User: How does a small protein grip a helical surface where greasy leucines sit among charged and polar side chains? The target is restriction endonuclease subunit S from Methanobrevibacter, possibly one domain of it.

Target sequence: MIKNYKFDEIADIFTGIRVKRYQKGITVEKKILKKTYEDSSNIDTDDVKVSEDINSKFYSRKDDIVILLAGSTVSKLEKEGIIIPMYYAVVRVKEGFDVDFIYHLLKSDIFPRELHKIVEGTTLKIIKTTHLKQINLPIPDYETQVKYGRLFKLMDKRINLNQELIELERQNEKLIMKNLLERLEEN

Starting minibinder: MSDDDRYFRGIVKGFIKEVKENKAGQRRIKAVFSKEDKDDKKIRKNFSKMMAIDDIQIRELKAILQ

Predicted complex (target, then binder):
């Protein structure tokens, strides 16, 4: 059974911080999110010196979802304690919803479709958290979310493993050519 | 078993079968290459890595069915 939920019923949604506002006074070195990648928990980070008065909510938690506001890229984080900057929205999934299912729903075609119903922007695609909170998402029961969330997570891992297979095949192509040329040079 | 459970299990079992067939092909190809030639040894090692990757996929796919 599928029920429609407002996004803010599914998750706590908020924008990251403007780092410059936290670089006065006594500072400590911290990691900040620089770049996310699709279909990967890998991230690029930078070192920054920031004051210790940043609200703890703006540090990443395991299974946080981040949305790049300028480009709609959706990623799920594995690393904790990373500062989230203002050009990402944090989507922190609430109890009762499966993070892996919600993550893959947001990566699907339904997310931009439902977002488009709320926003009007023909020149630039600028996502605002106020608009994100208002979108409606079709959600199955929790048991179904968990079952398919596990499948989708495994399919992402399978994609990465198959990319490793492709790289090994490319390596073998080069080795076979090298072997051929060496044999022909001996003649 | 519900229709959805049959569909779900069908997908997972389909992936398992596909990966097992890929692994069998990788084993056959590996056997073509010499154990003594330097470049062939490297190719054999790469096919062993590919088969190990297949084993990871099979193990994890089987775990979902449990």
């Amino acid at each position: 059974m599928i029920k429609n939920y407002k996004f803010d019923e599914i998750a706590d949604i908020f924008t990251g911080i403007r780092v410059k506002r936290y670089q006065k006074g006594i500072t400590v070195e911290k990691k900040i999110l620089k770049k996310t990648y699709e279909d990967s928990s890998n991230i690029d980070t930078d070192d920054v010196k920031v004051s210790e008065d940043i609200n703890s909510k703006f540090y990443s938690r395991k299974d946080d979802i981040v949305i790049l506001l300028a480009g709609s890229t959706v990623s799920k984080l594995e690393k904790e304690g990373i500062i989230i900057p203002m050009y990402y929205a944090v989507v922190r999934v609430k109890e009762g919803f499966d993070v892996d299912f919600i993550y893959h729903l947001l990566k699907s075609d339904i997310f931009p479709r439902e977002l488009h119903k709320i926003v009007e922007g023909t020149t630039l695609k600028i996502i605002k958290t106020t608009h994100l909170k208002q979108i409606n998402l079709p959600i199955p029961d929790y048991e179904t979310q968990v079952k398919y969330g596990r499948l989708f997570k495994l399919m992402d891992k399978r994609i990465n493993l198959n990319q490793e297979l492709i790289e090994l095949e490319r390596q073998n192509e080069k080795l076979i050519m090298k072997n051929l040329l060496e044999r022909l040079e001996e003649n | 078993m519900s229709d959805d459970d049959r569909y779900f299990r069908g997908i997972v079992k389909g992936f398992i079968k596909e990966v097992k067939e890929n692994k069998a092909g990788q084993r056959r190809i590996k056997a073509v290459f010499s154990k003594e030639d330097k470049d062939d040894k490297k190719i054999r090692k790469n096919f062993s890595k590919m088969m190990a990757i297949d084993d990871i996929q099979i193990r994890e796919l089987k775990a979902i069915l449990q």

Expert: It has to cover the nonpolar patches while leaving polar groups with partners or water. Every structure here, and every gain, loss or tie, is computed rather than measured. The binder has 66 residues, so all residues mentioned with higher numbers are the target's, and the rest are the binder's.

User: What does D5Y/I53L/I56D do?

Expert: Asp5 is in the binder's first helix and both isoleucines are in its second. The start has no reliable docking position, so their contacts are unknown. The variant ranks lower and is also unplaced, leaving the cause unclear.

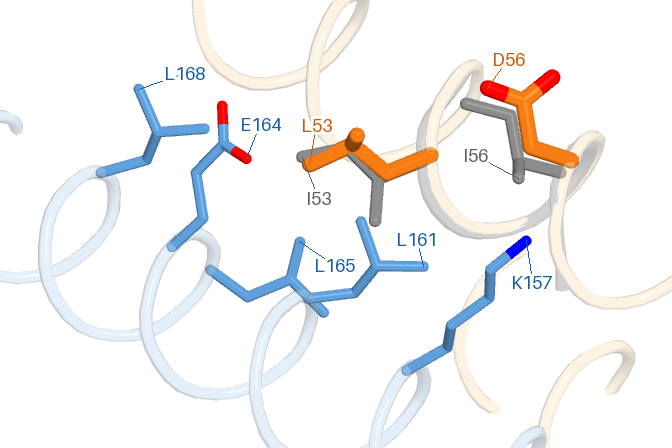
I53L/I56D near target Lys157, Leu161 and Leu165, with old side chains gray, new ones orange and target residues blue. Throughout, dashed lines are the polar contacts of just the one model drawn; the discussion ignores those that don't recur across predictions.

User: And N46S/M50S?

Expert: Shortening second-helix Asn46 and Met50 to serine is expected to hurt. Less packing surface might be why, but there is no dependable complex to check.

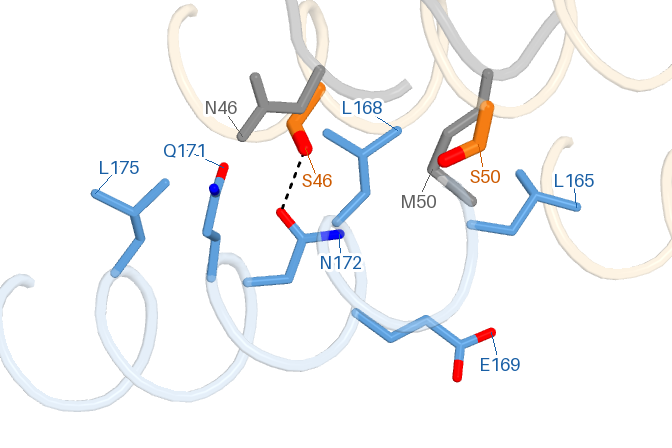
N46S/M50S near target Leu165, Leu168 and Asn172.

User: What about F8Q alone?

Expert: First-helix Phe8 trades its ring for an amide, and the variant ranks lower. Placement remains uncertain, though this position may prefer a nonpolar group.

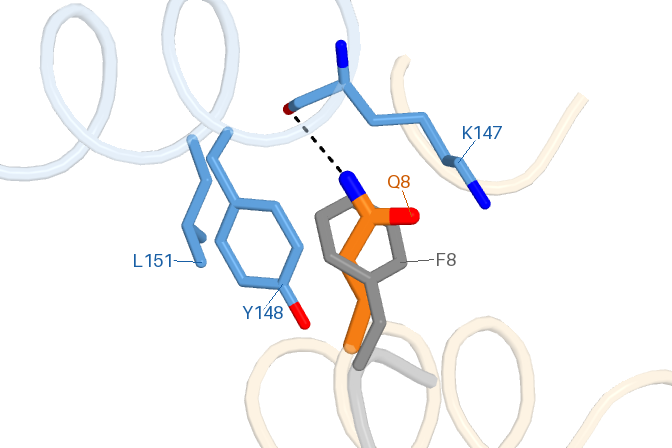
F8Q beside target Lys147, Tyr148 and Leu151.

User: How does F15Y/I64E fare?

Expert: It adds a hydroxyl to first-helix Phe15 and puts a charge near the second helix's end. Binding is predicted to be weaker, with no trustworthy contacts to implicate either swap.

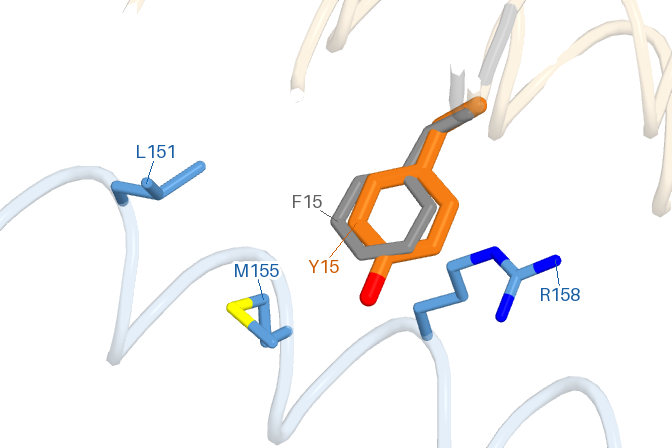
F15Y beside target Leu151, Met155 and Arg158.

User: And two tryptophans, D5W/K49W?

Expert: Each helix exchanges a charged residue for a bulky ring. This ranks lower, and the unresolved docking offers no explanation.

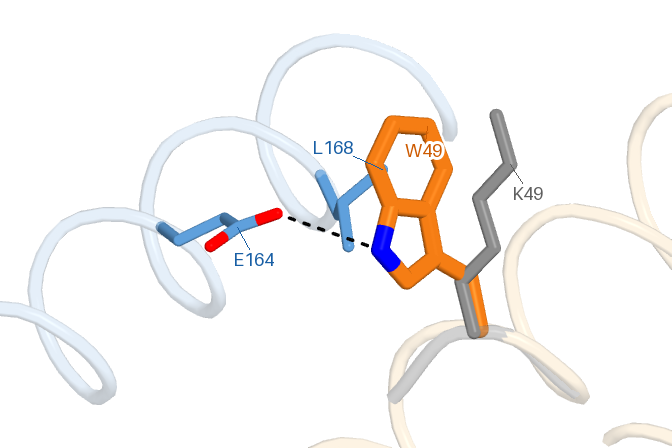
K49W near target Glu164 and Leu168.

User: What happens with F33L/I64D?

Expert: Phe33 in the binder's loop shrinks, while Ile64 becomes acidic. The pair is expected to hurt, perhaps through lost nonpolar surface, though the binder's position is still doubtful.

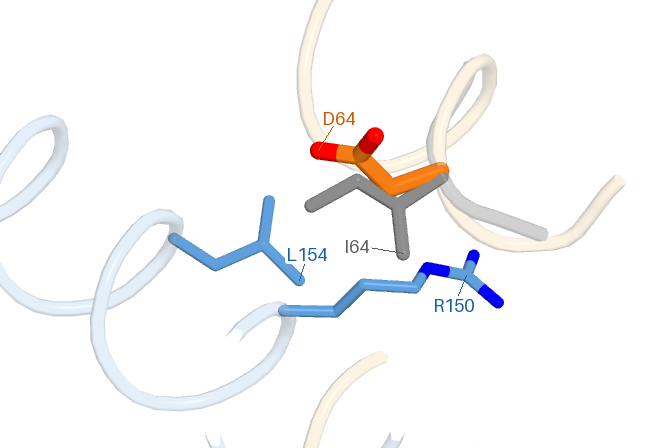
I64D near target Arg150 and Leu154, with the old binder overlaid on the new pose.

User: What about F47Y?

Expert: Second-helix Phe47, whose contacts are unknown, gains a hydroxyl. The variant ranks higher and becomes the best design so far. The binder now has a credible placement, with Tyr47 grazing target Glu169 and Asn172. A hydroxyl may suit those polar neighbours, but such light contact explains little.

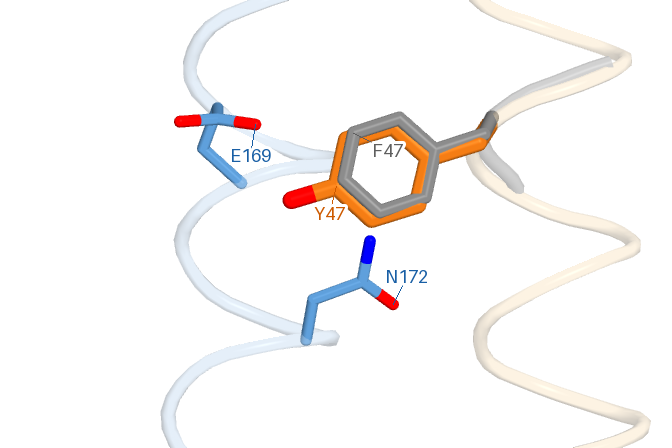
F47Y beside target Glu169 and Asn172.

User: Keeping Tyr47, what does D4G/K49I/I56L do?

Expert: First-helix Asp4 forms a salt bridge with target Lys147, and both hydrogen-bonds to and rests against Tyr148. Lys49 lies against Leu168, and Ile56 brushes Leu161. The variant is predicted to bind more weakly, and its placement becomes uncertain. Glycine removes the acid and may loosen the helix, but the other swaps could contribute.

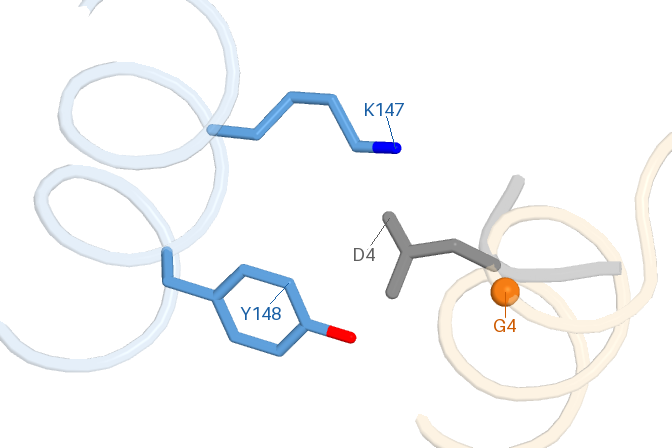
D4G beside target Lys147 and Tyr148.

User: And Q26H/D39Y?

Expert: First-helix Gln26 skims target Leu165. Second-helix Asp39 pairs with Lys178 but sits near the like-charged Glu182. This variant ranks much higher, and both swaps carry forward. His26 settles against Leu165, and Tyr39 lies along Lys178, Asn179 and Glu182, although Ile43 and Asn46 stop packing against Asn172. New packing and relief of repulsion plausibly outweigh the lost salt bridge; neither swap is tested alone.

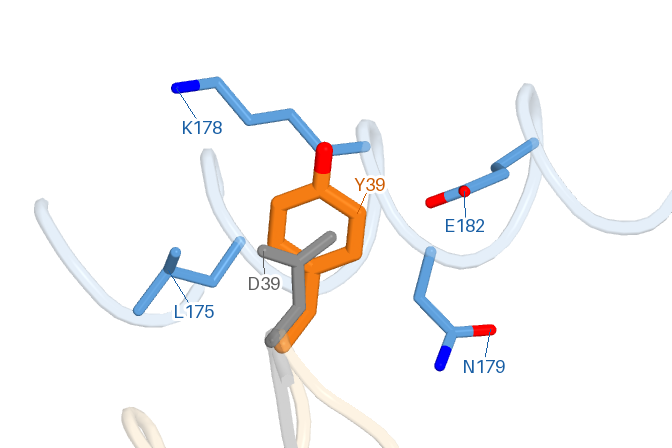
D39Y near target Lys178, Asn179 and Glu182.

User: What does one extra methylene do in N46Q?

Expert: Asn46 touches target Leu168 and hydrogen-bonds to Gln171 and Asn172. Lengthening it is expected to hurt badly. Gln46 keeps those bonds but packs against Asn172 instead of Leu168. Nearby, Phe33 leaves Ile176, Asp37 loses Asn179 and Tyr39 leaves Lys178, despite new salt bridges to Arg183 and Glu186. The longer amide may push this end of the binder out of position.

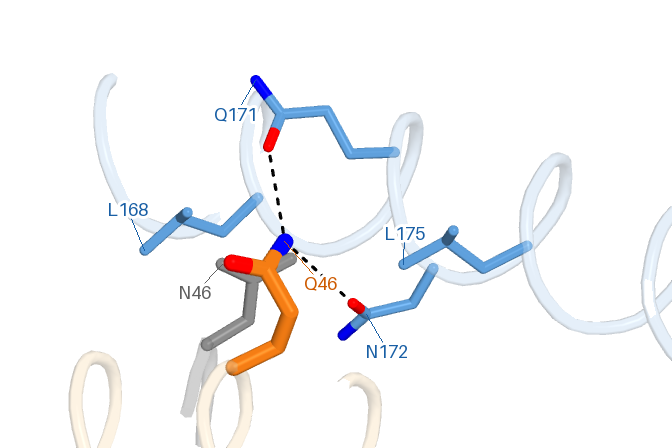
N46Q among target Leu168, Gln171 and Asn172.

User: How about F15Q?

Expert: Phe15 rests on target Met155 and Arg158. The variant ranks about level and is not kept. Gln15 retains only Arg158. Leu61 gains contact with Arg158 and Ala63 with Arg150, while Glu18 loses its Arg158 salt bridge and Ile64 leaves Arg150. These changes may cancel.

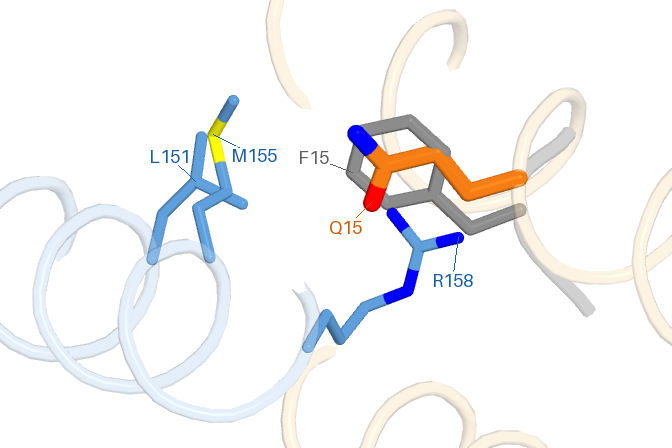
F15Q beside target Leu151, Met155 and Arg158.

User: And Y47R/I56S/I64W?

Expert: In the best design so far, Tyr47 hydrogen-bonds to target Glu169, Ile56 grazes Lys157 and Leu161, and Ile64 meets Arg150 and Leu154. Weaker binding is predicted. Arg47 forms a salt bridge with Glu169, Ser56 has no lasting contact, and Trp64 keeps both partners while adding hydrogen bonds to Arg150. However, Asp4 loses Lys147 and Tyr148, which may outweigh the gains.

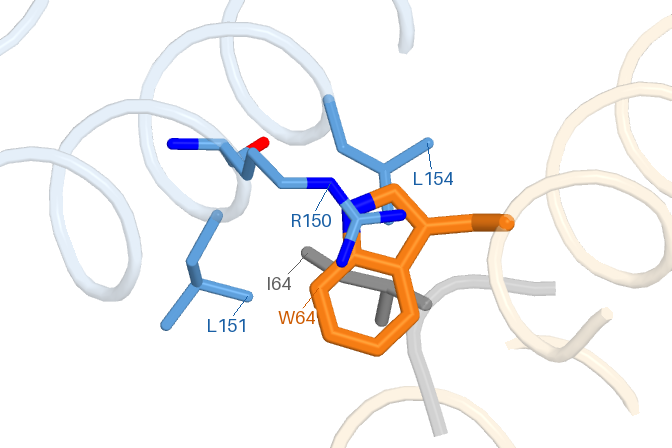
I64W near target Arg150, Leu151 and Leu154.

User: What does F8M do?

Expert: Phe8 nestles against target Lys147, Tyr148 and Leu151. Methionine ranks lower. It misses Tyr148, and Asp4's salt bridge disappears. Taken with F8Q, this suggests that the ring's shape matters beyond simple greasiness.

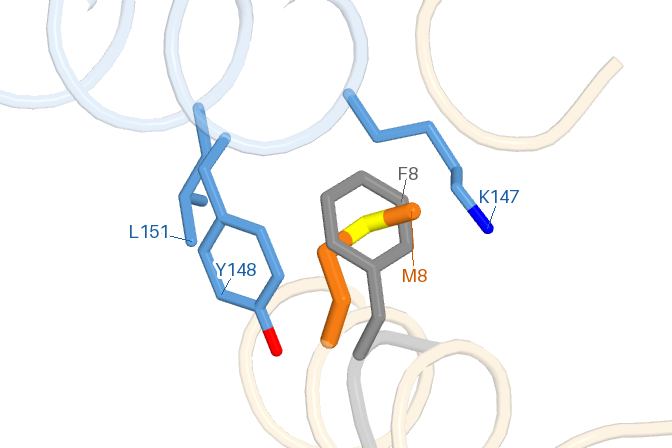
F8M beside target Lys147, Tyr148 and Leu151.

User: What about F15Q/I29M/I64L?

Expert: Phe15 covers target Met155 and Arg158, first-helix Ile29 has no consistent partner, and Ile64 contacts Arg150 and Leu154. The combination is predicted to bind more tightly and becomes the best design so far. Gln15 hydrogen-bonds to Arg158, Met29 stays off the target, and Leu64 also reaches Leu151. Ile43, Met50 and Leu61 gain packing, while Glu18's salt bridge goes. Since F15Q alone is neutral, the benefit probably needs at least one companion swap, perhaps leucine with its different branching.

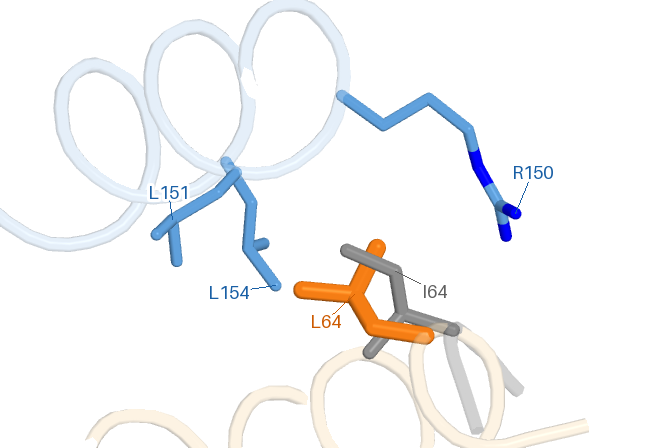
I64L near target Arg150, Leu151 and Leu154.

User: From there, how does N46D/Y47L fare?

Expert: Asn46 still touches target Leu168 and bonds to Gln171 and Asn172, while Tyr47 lightly meets Glu169 and Asn172. The variant ranks far lower. Asp46 packs against Leu168 and Asn172 but bonds only to Gln171, Leu47 just brushes Asn172, and Ile43 loses Ile176. Losing the amide's hydrogen-bond donor may matter, though Tyr47's removal could too.

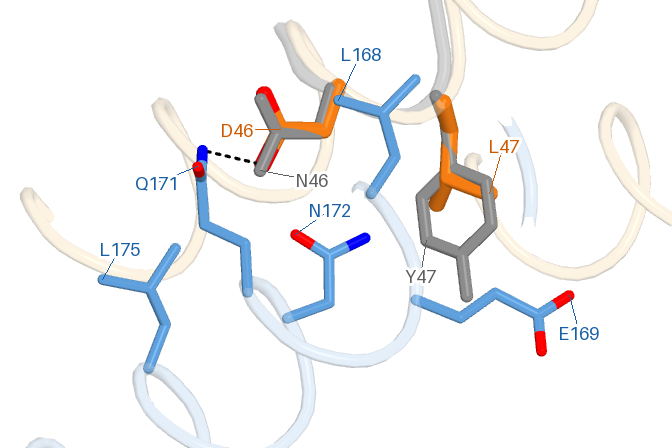
N46D/Y47L near target Glu169, Gln171 and Asn172.

User: And D4W/D37H/K42V?

Expert: Asp4 holds target Lys147 and Tyr148, loop Asp37 bonds to Asn179 near the acidic Glu182, and second-helix Lys42 leans on Leu175. Predicted binding is essentially unchanged, so the swaps are dropped. Trp4 keeps Tyr148 through packing and a backbone hydrogen bond, His37 scarcely reaches Asn179, and Val42 retains Leu175. Added packing by Tyr7 and Ile11 may offset the lost polar links.

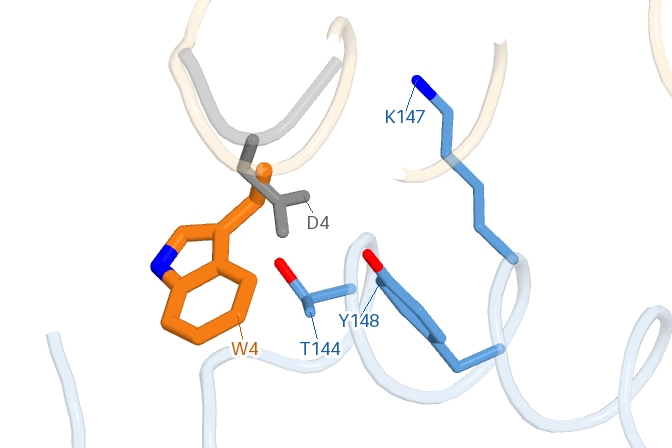
D4W near target Thr144, Lys147 and Tyr148.

User: Which design leads overall, and what does this target want?

Expert: The leader carries F15Q/Q26H/I29M/D39Y/F47Y/I64L. It ranks far higher than the start, with a confidently modelled interface.

Final sequence: MSDDDRYFRGIVKGQIKEVKENKAGHRRMKAVFSKEDKYDKKIRKNYSKMMAIDDIQIRELKALLQ

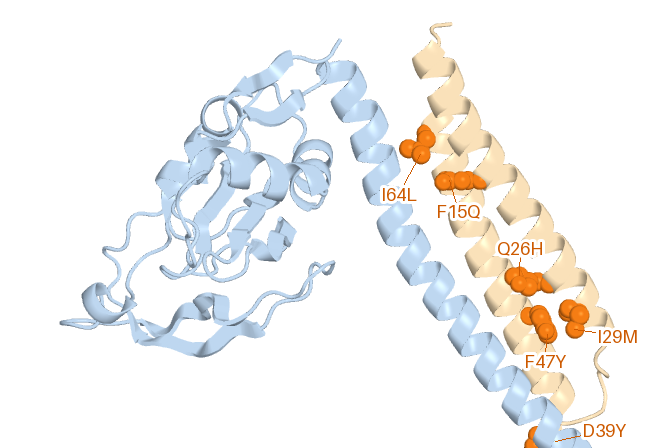
The whole final complex, with the target pale blue, the binder pale orange and side chains that differ from the start as orange spheres.

The predictions favor nonpolar packing along the target's helical face. That means an aromatic Phe8 against Tyr148 and Leu151, Leu61 and Leu64 around Leu154, Met50 and Ile53 around Leu165, and Phe33 and Ile43 on Ile176.

They also favor well-matched polar partners: the short amide of Asn46 for Gln171 and Asn172, glutamines at binder positions 15 and 57 for Arg158, and acids at 4 and 60 for Lys147 and Lys157, although Asp4 is replaceable in one combination. Tyrosine is preferred over phenylalanine at 47, and His26 and Tyr39 are expected to help as a pair.

They argue against lengthening Asn46 or removing Phe8's ring. From combined swaps only, they also disfavor serine or aspartate at 46, glycine at 4 and acids at 64. A new salt bridge is no guarantee of tighter predicted binding when contacts elsewhere are lost.